Side-chain substitutions in a minibinder for cytidine deaminase

The target was cytidine deaminase from Neoptera.

Target sequence: MSSQPGKLMTLDKTDAKVQNLIKVATAARELAYVPYSKFKVGCALLTDKGNIYTGCNVENASFGLAICAERTAITKAVSEGDRHFVSLAVVSEMTGPCQSVAPCGACRQFIHEFGVKNDILIYCYNISTNEVLEITSPELLPWGFRLIE

Starting minibinder sequence: QSPLEYFFNDEERLKRTLKTFGISDKEALKIYKEYKKAGSSDEAAKKLLRKYLPNDYDLFMNVFQ

Modelled complex:
């Protein structure tokens, strides 16, 4: 636990821009379609143009077809022609000993695709503990898969 | 039903989200009741958000863009 990358802090120790991004992600979480797991996740993505794109997870009866909040927000931004990301907040409510609401492996690779030229800052907020994990995109996925230009 | 109307039509959803923006549960309940009395429209929701979240309105509305 103590040797893991990233920085864990309480929400009040984050700066105002991060707090605002987390607020938006928290609101977006309430729109999640999660009839099977009831596990709501929200995401807010800040681009270098200053735009914020939101997402929430969308489940499917065929579980492999579910899409996470992070991929929802990223695909929305790209579909609008906005491809350069500064930071991303992901919000959930986890109970028990899990200290992190970090993105799943598929989402880590998805984020990694856009972190080639500049690292993306990721903020994982757990509503139940009021804790934020701050981590960079390369820290989130060491040795991430890339294709050569 | 618009995404904003969907959001406002659930008292508990509204309370949870508005709490994040510094609005007490008691005040959120007042906002919910005002919304219902005003006809439960997008315009009513926006007016209430401008009234109770004047500094965070634009930030909040990113969810419904």
């Amino acid at each position: 636990m103590s040797s893991q990358p990233g920085k864990l802090m309480t929400l009040d120790k984050t700066d105002a821009k991060v707090q605002n991004l987390i607020k938006v992600a928290t609101a977006a979480r309430e729109l999640a379609y999660v009839p099977y797991s009831k596990f709501k996740v929200g995401c807010a993505l800040l681009t270098d143009k200053g735009n914020i794109y939101t997402g929430c997870n969308v489940e499917n009866a065929s579980f492999g077809l579910a899409i996470c909040a992070e991929r929802t927000a990223i695909t929305k931004a790209v579909s609008e022609g906005d491809r350069h990301f500064v930071s991303l907040a992901v919000v959930s409510e986890m109970t028990g000993p899990c200290q992190s609401v970090a993105p799943c492996g598929a989402c880590r690779q998805f984020i990694h695709e856009f972190g080639v030229k500049n690292d993306i800052l990721i903020y994982c907020y757990n509503i139940s503990t009021n804790e934020v994990l701050e981590i960079t995109s390369p820290e989130l996925l060491p040795w991430g898969f890339r294709l050569i230009e | 039903q618009s995404p904003l109307e969907y959001f406002f039509n659930d008292e508990e959803r509204l309370k949870r989200t508005l709490k994040t923006f510094g609005i007490s549960d008691k005040e959120a309940l007042k906002i919910y009741k005002e919304y219902k009395k005003a006809g439960s429209s997008d315009e009513a929701a926006k007016k209430l958000l401008r009234k109770y979240l004047p500094n965070d309105y634009d930030l909040f509305m990113n969810v419904f863009q």

Every structure and binding outcome described here was predicted by computation rather than measured.

1. Changing binder threonine 17 to valine left predicted binding essentially unchanged, and the starting design remained the current lead. In helix 2, the threonine had rested against target Ala27, whereas the valine lay against target Glu30. The two side chains are similar in size and branching, which suggested that the hydroxyl group mattered little here.

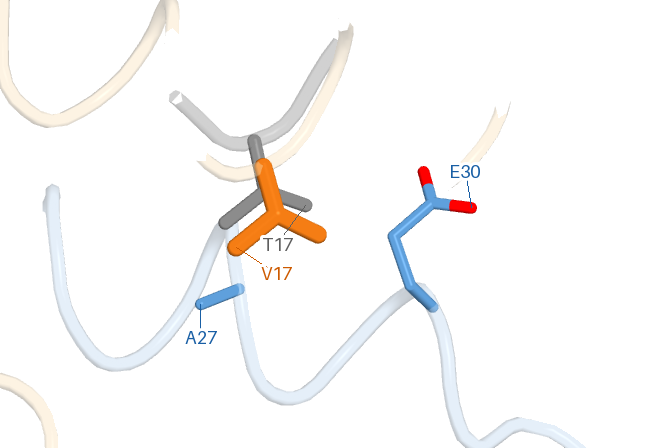
Threonine 17 to valine near target Ala27 and Glu30, with the old side chain gray, the new one orange and target residues blue. These views use one predicted model apiece and draw its polar contacts as dashes; the text counts only contacts that most of the models share.

2. With leucine 59 to tryptophan and valine 63 to leucine, both in binder helix 5, the modelled interface deteriorated sharply. Leu59 had met target Asn20 and Val24, and Val63 had covered target Ala27 and Ala28. The candidate could not be placed reliably. Larger side chains may have crowded the target helix, although neither substitution was tested alone.

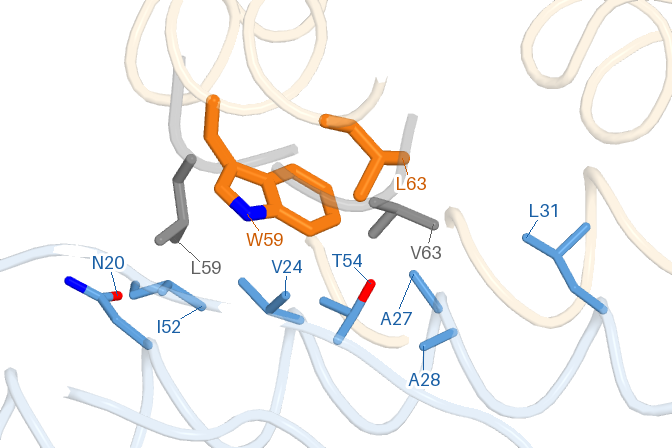
Leucine 59 to tryptophan and valine 63 to leucine, overlaid on the earlier pose near target Asn20, Val24, Ala27 and Ala28.

3. Aspartate 56 to isoleucine, combined with leucine 59 to phenylalanine, greatly reduced predicted binding. Binder Asp56, also in helix 5, had only grazed target Lys23, while Leu59 had contacted target Asn20 and Val24. No dependable pose emerged. Removing a negative charge near the lysine, adding a rigid ring at position 59, or both could have been responsible.

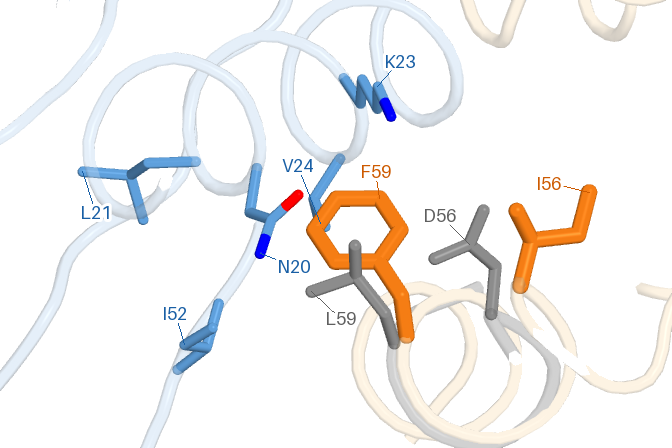
Aspartate 56 to isoleucine and leucine 59 to phenylalanine, overlaid on the earlier pose near target Asn20, Lys23 and Val24.

4. The substitution of phenylalanine 7 to asparagine in binder helix 1 caused a large deterioration of the modelled interface. The ring had made only glancing contact with target Ala27 and Glu30, yet without it the binder's placement became uncertain. Such light contact did not explain the loss; a hydrophobic residue here may also have supported the binder's own fold.

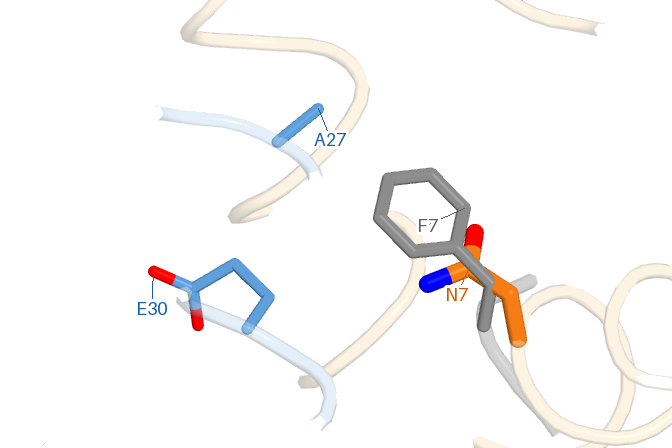
Phenylalanine 7 to asparagine beside target Ala27 and Glu30.

5. Predicted binding fell steeply on changing threonine 20 to tryptophan in binder helix 2. The threonine had fitted against target Lys23 and Thr26, and the candidate had no well-defined bound position. The indole was probably too large for a site where the helices approached closely.

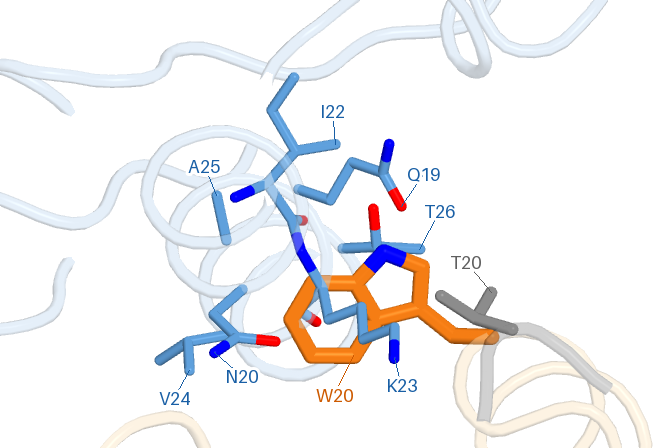
Threonine 20 to tryptophan, overlaid on the earlier pose near target Ile22, Lys23 and Thr26.

6. Changing binder phenylalanine 7 to isoleucine improved the modelled interface, and this candidate became the current lead. Where the ring had skimmed target Ala27 and Glu30, the isoleucine settled against target Leu31. Binder Pro3 also reached that leucine, Arg16 gained contact with target Glu30 and Asn62 with target Val24, while Thr17 left target Ala27. Taken with the asparagine result, this suggested that position 7 needed a hydrophobic side chain, and that a branched aliphatic one fitted better than a flat ring.

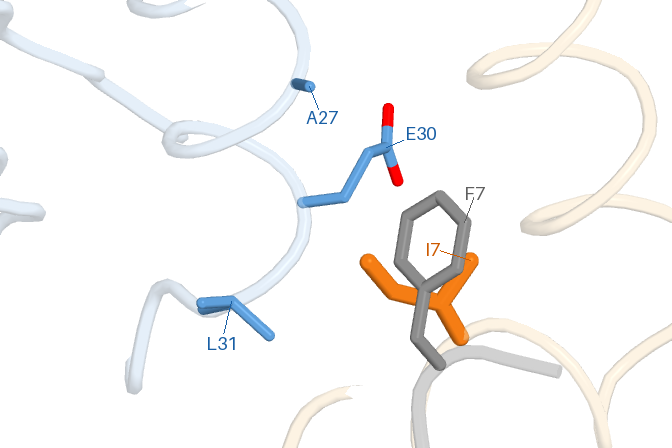
Phenylalanine 7 to isoleucine beside target Ala27, Glu30 and Leu31.

7. A candidate carrying phenylalanine 21 to tryptophan and asparagine 62 to arginine had much lower predicted binding than the current lead. Binder Phe21 in helix 2 had leaned on target Lys23, and Asn62 in helix 5 on target Val24 and Ile52. The new contacts could not be established. Extra bulk at position 21 and a long, charged residue facing nonpolar side chains were both plausible causes.

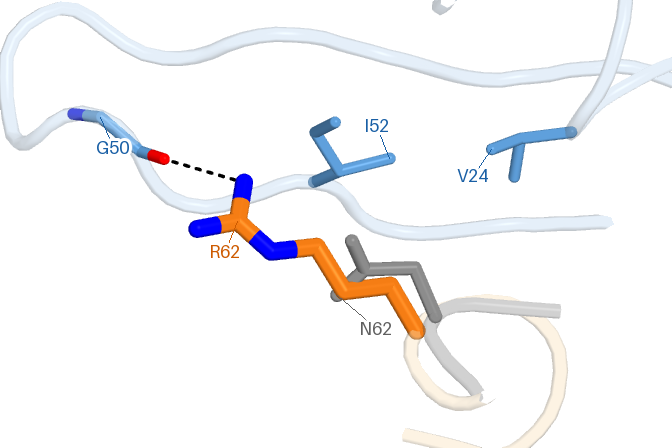
Asparagine 62 to arginine near target Val24, Gly50 and Ile52.

8. The modelled interface deteriorated markedly with binder leucine 59 to isoleucine. The leucine had sat firmly against target Asn20 and Val24, but its isomer scarcely reached them. Binder Asn62 lost target Val24 and Ile52, and Arg13 lost target Glu30. New contacts from binder Phe21 and Phe64 to target Ala27, and a salt bridge from Asp56 to target Lys23, did not compensate. Moving the branch point toward the backbone apparently disturbed the seating of helix 5 in this design.

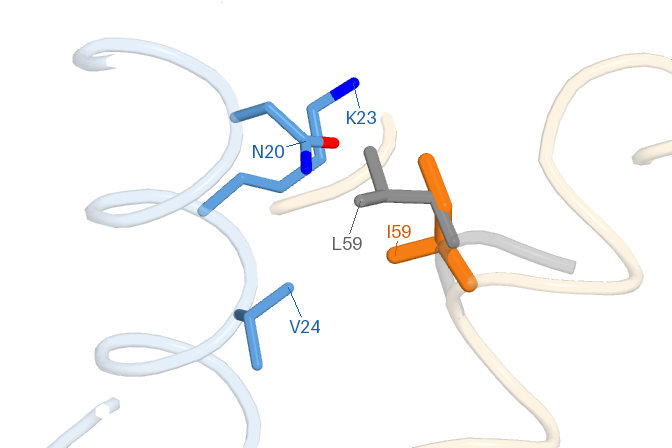
Leucine 59 to isoleucine beside target Asn20, Lys23 and Val24.

9. Together, tyrosine 6 to tryptophan and valine 63 to threonine strongly reduced predicted binding. Binder Tyr6 in helix 1 had touched target Leu31. Val63 had lain over target Val24, Ala27 and Ala28, with a backbone hydrogen bond to target Thr54. The candidate gave no trustworthy pose, perhaps because a hydroxyl is costly to bury on that nonpolar patch, or because the larger ring did not fit.

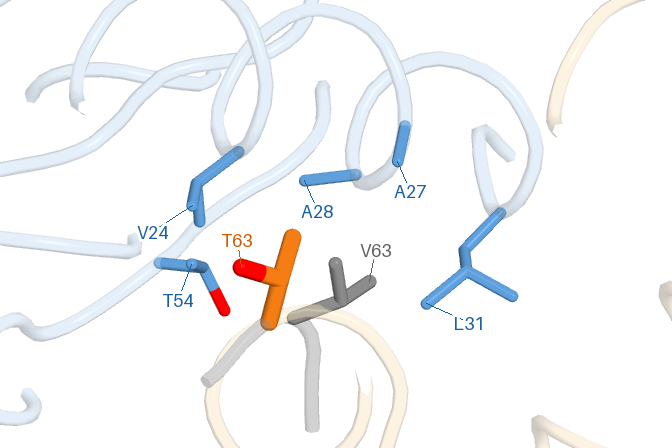
Valine 63 to threonine, overlaid on the earlier pose near target Val24, Ala27, Ala28 and Thr54.

10. Reverting binder isoleucine 7 to phenylalanine while changing threonine 20 to valine reduced predicted binding. Position 7 exchanged target Leu31 for Glu30, and position 20 kept target Thr26 but lost Lys23, which binder Asp56 and Leu59 now engaged. The contacts that binder Pro3, Arg16 and Asn62 had gained with Ile7 disappeared. That pattern implicated the reversion, but the valine's share could not be separated.

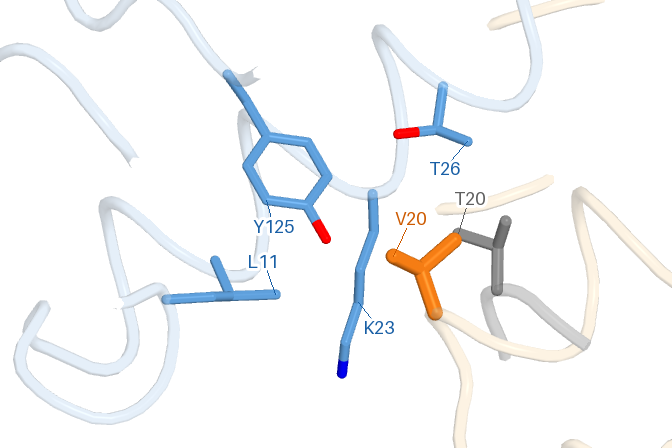
Threonine 20 to valine near target Leu11, Lys23, Thr26 and Tyr125.

11. Pairing threonine 20 to proline with leucine 59 to isoleucine improved predicted binding, and both joined Ile7 in the current lead. Binder Pro20 kept the contacts with target Lys23 and Thr26 and added Tyr125, while Ile59 held target Asn20 and Val24 and added Ile52. The binder shifted, so that its Ile7 moved from target Leu31 to Ala27, and its Arg16 gave up a salt bridge with target Glu30 to lie against Glu93, near the like charge of Arg29. Only the proline distinguished this candidate from candidate 8. Its compact ring, well suited to meeting an aromatic side chain, probably favored a pose in which isoleucine could fit.

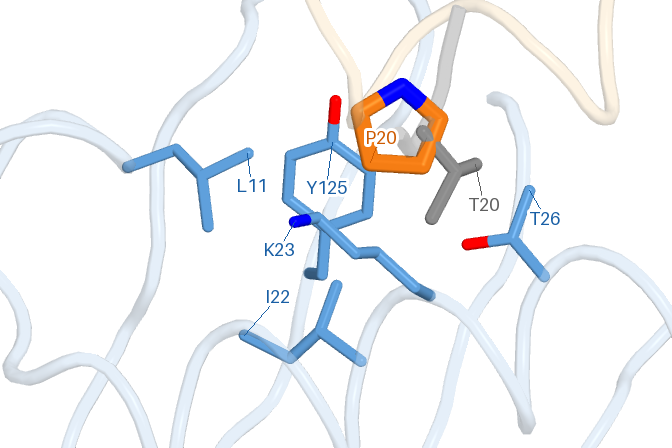
Threonine 20 to proline near target Lys23, Thr26 and Tyr125, with the old binder overlaid on the new pose.

12. Arginine 13 to glutamate in helix 2, with phenylalanine 60 to tryptophan in helix 5, made the modelled interface deteriorate. Like the arginine, binder Glu13 touched target Glu30, now a like charge, and it formed salt bridges with target Arg29 and Lys40. Phe60 had spanned target Lys23, Val24 and Ala27, but the tryptophan found no lasting contact. Binder Tyr6 also lost target Leu31, and Ile7 and Thr17 lost target Ala27. The added polar interactions seemingly could not repay the lost nonpolar packing.

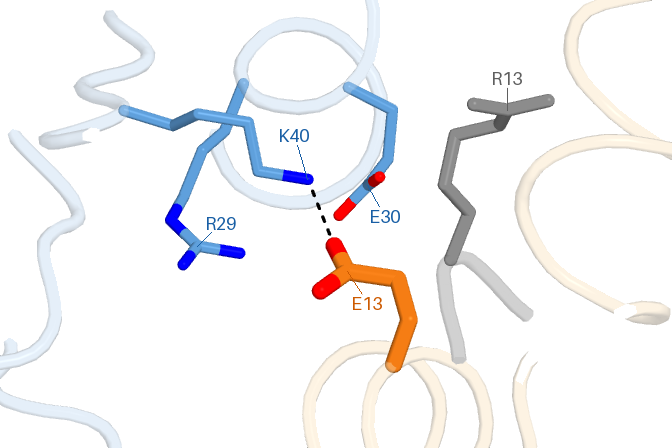
Arginine 13 to glutamate among target Arg29, Glu30 and Lys40.

13. Predicted binding was greatly reduced by proline 3 to asparagine in helix 1 together with methionine 61 to isoleucine in helix 5. Binder position 3 still touched target Leu31, and position 61 had no persistent target contact in either form. Elsewhere, binder Ile7 lost target Ala27, and Phe60 lost target Lys23 and Val24. The effect appeared indirect and could not be assigned to either substitution.

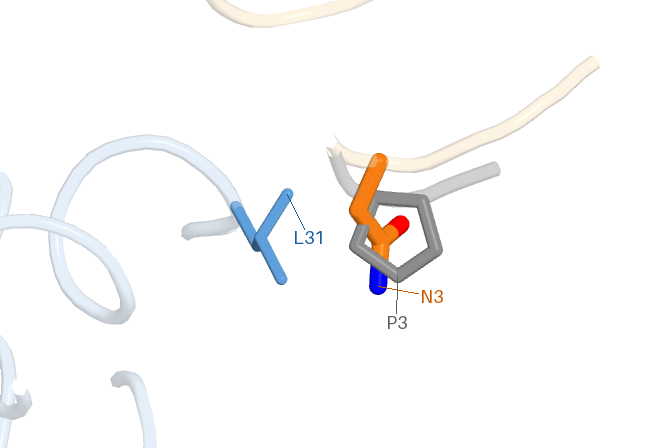
Proline 3 to asparagine beside target Leu31.

14. The combination of threonine 17 to alanine and arginine 50 to lysine lowered predicted binding. Binder Thr17 had pressed against target Ala27, whereas the shorter alanine merely brushed target Thr26, Ala27 and Glu30. Position 50, in helix 4, made no sustained target contact before or after. Lost packing at position 17 was the simpler inference, consistent with the earlier tolerance of valine.

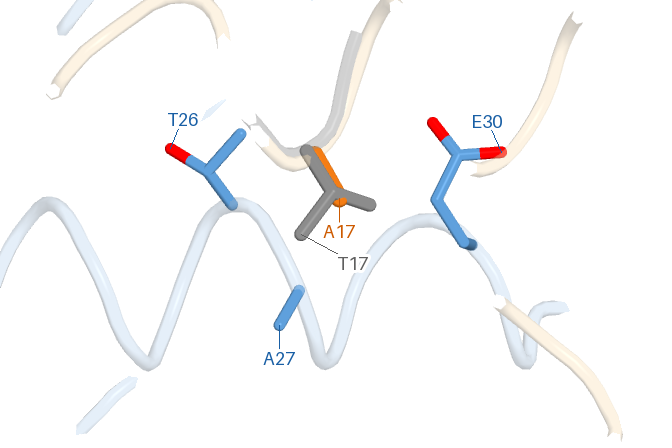
Threonine 17 to alanine near target Thr26, Ala27 and Glu30.

15. Isoleucine 7 to arginine, accompanied by phenylalanine 21 to proline, brought a severe deterioration of the modelled interface. These binder positions had contacted target Ala27 and Lys23, respectively, and the candidate had no credible bound arrangement. Arginine put a charge at a nonpolar contact, while proline removed an aromatic surface and, directly after Pro20, may have distorted helix 2.

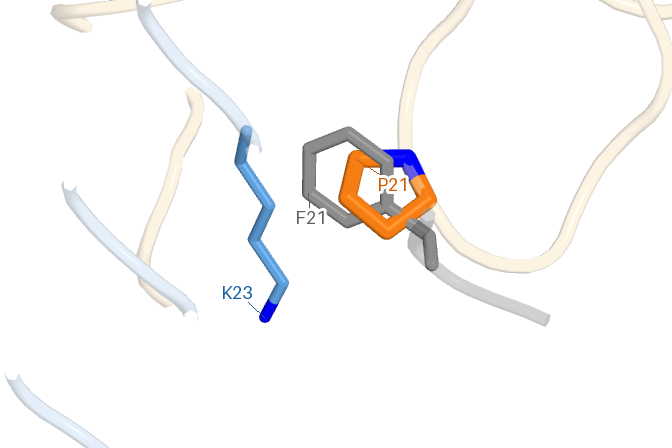
Phenylalanine 21 to proline, overlaid on the earlier pose beside target Lys23.

16. With arginine 13 to leucine and aspartate 56 to glutamate, predicted binding dropped sharply. Binder Leu13 kept the contact with target Glu30 and added Leu31, and Glu56 preserved the salt bridge to target Lys23. However, the binder moved: Ile7 returned from target Ala27 to Leu31, Arg16 paired again with target Glu30, and Pro3 lost target Leu31. The local contacts did not explain the loss, which may have reflected the altered pose.

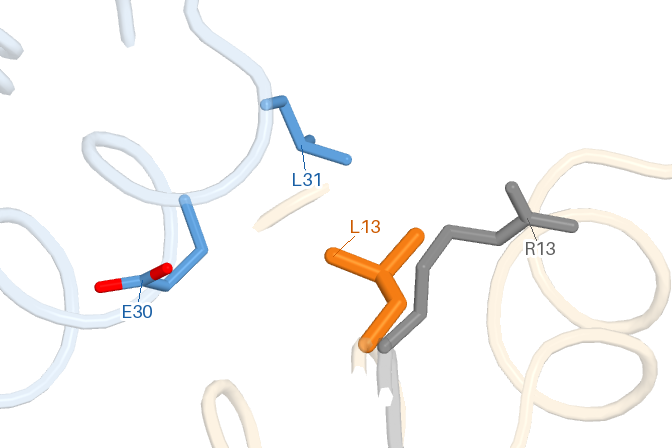
Arginine 13 to leucine near target Glu30 and Leu31, with the old binder overlaid on the new pose.

17. Two substitutions in binder helix 2, lysine 19 to glutamate and phenylalanine 21 to histidine, left predicted binding much reduced. Lys19 had lain against target Ile127 and Phe21 against target Lys23; the candidate could not be positioned with confidence. Both replacements offered less nonpolar surface, and one reversed a charge, so either might have contributed.

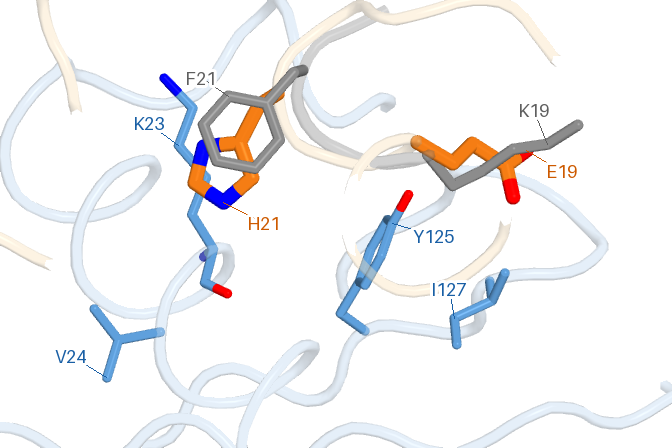
Lysine 19 to glutamate and phenylalanine 21 to histidine, overlaid on the earlier pose near target Lys23, Tyr125 and Ile127.

18. In a binder loop, isoleucine 23 to lysine made the modelled interface deteriorate greatly. Neither side chain consistently touched the target. Nevertheless, binder Tyr6 lost target Leu31, and Ile7 and Thr17 lost target Ala27. Binder Arg13 gained a salt bridge to target Glu30 while nearing the like charge of Lys40, and binder Lys19 hydrogen-bonded to the backbone of target Ile127. The isoleucine may have helped hold the binder's helices in register.

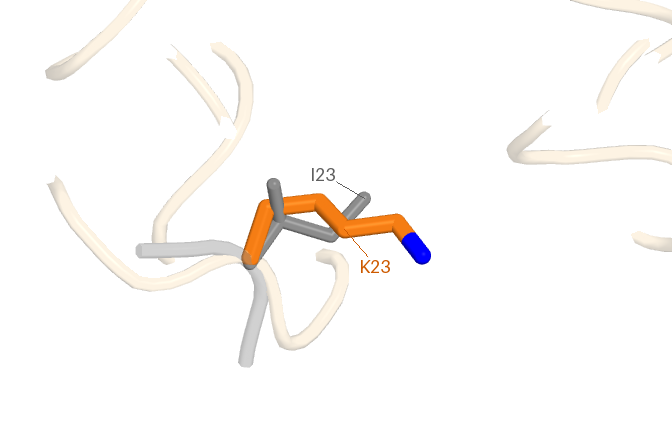
Isoleucine 23 to lysine in the binder, with no target residue near enough to be drawn.

19. A large reduction in predicted binding followed arginine 13 to valine and phenylalanine 64 to arginine. Binder Arg13 had rested on target Glu30, and Phe64, in the terminal loop, had covered target Val24, Ala27, Ala28 and Leu31. No reliable pose remained. Placing a charge on that hydrophobic patch was a likely cause, although shortening residue 13 could also have mattered.

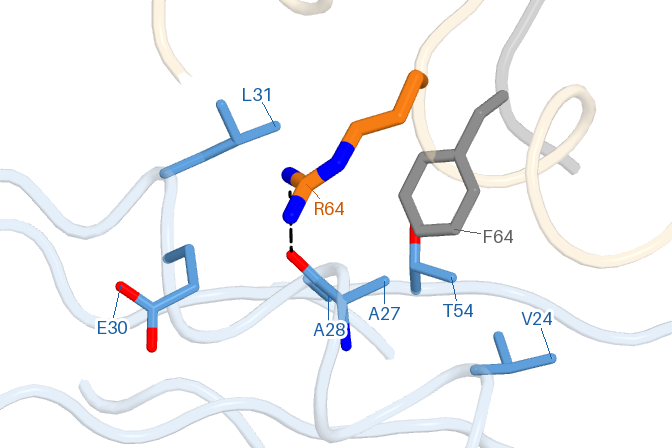
Phenylalanine 64 to arginine near target Val24, Ala27, Ala28 and Leu31.

The best design overall was candidate 11, which carried phenylalanine 7 to isoleucine, threonine 20 to proline and leucine 59 to isoleucine. Its interface was modelled with confidence, and its predicted binding was greatly improved over that of the starting design.

Final minibinder sequence: QSPLEYIFNDEERLKRTLKPFGISDKEALKIYKEYKKAGSSDEAAKKLLRKYLPNDYDIFMNVFQ

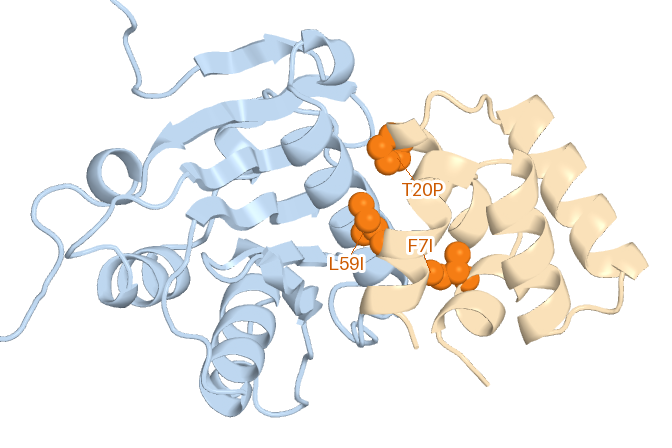
The final complex, with the target pale blue, the binder pale orange and the side chains that differ from the start shown as orange spheres.

The predictions favored close, largely nonpolar coverage of the target's helical surface from Asn20 to Leu31. Binder Phe60 and Phe64 covered its center, around target Val24 and Ala27, with Ile7 and Thr17 closing in on Ala27. Binder Pro3 and Tyr6 met target Leu31, and Ile59 and Val63 extended the contact to target Ile52. Position 7 did best with a branched hydrophobic residue, position 17 with one of threonine's size, and position 20 with proline, which reached target Tyr125. Isoleucine at position 59 was favored only alongside that proline. At the rim, binder Phe21 and an acidic Asp56 engaged target Lys23, while the long side chains of binder Arg13, Arg16 and Lys19 met target Glu30, Glu93 and Ile127, respectively.

The predictions disfavored tryptophan at binder position 20, asparagine at position 7 and lysine in place of binder Ile23, even though that residue lay outside the contact surface. Paired substitutions argued, less directly, against enlarging well-fitted side chains or putting polar groups on the central patch. Extra salt bridges did not rescue candidates that had lost packing, so the modelled results favored preserving the nonpolar fit first and judging each substitution in the context of the whole pose.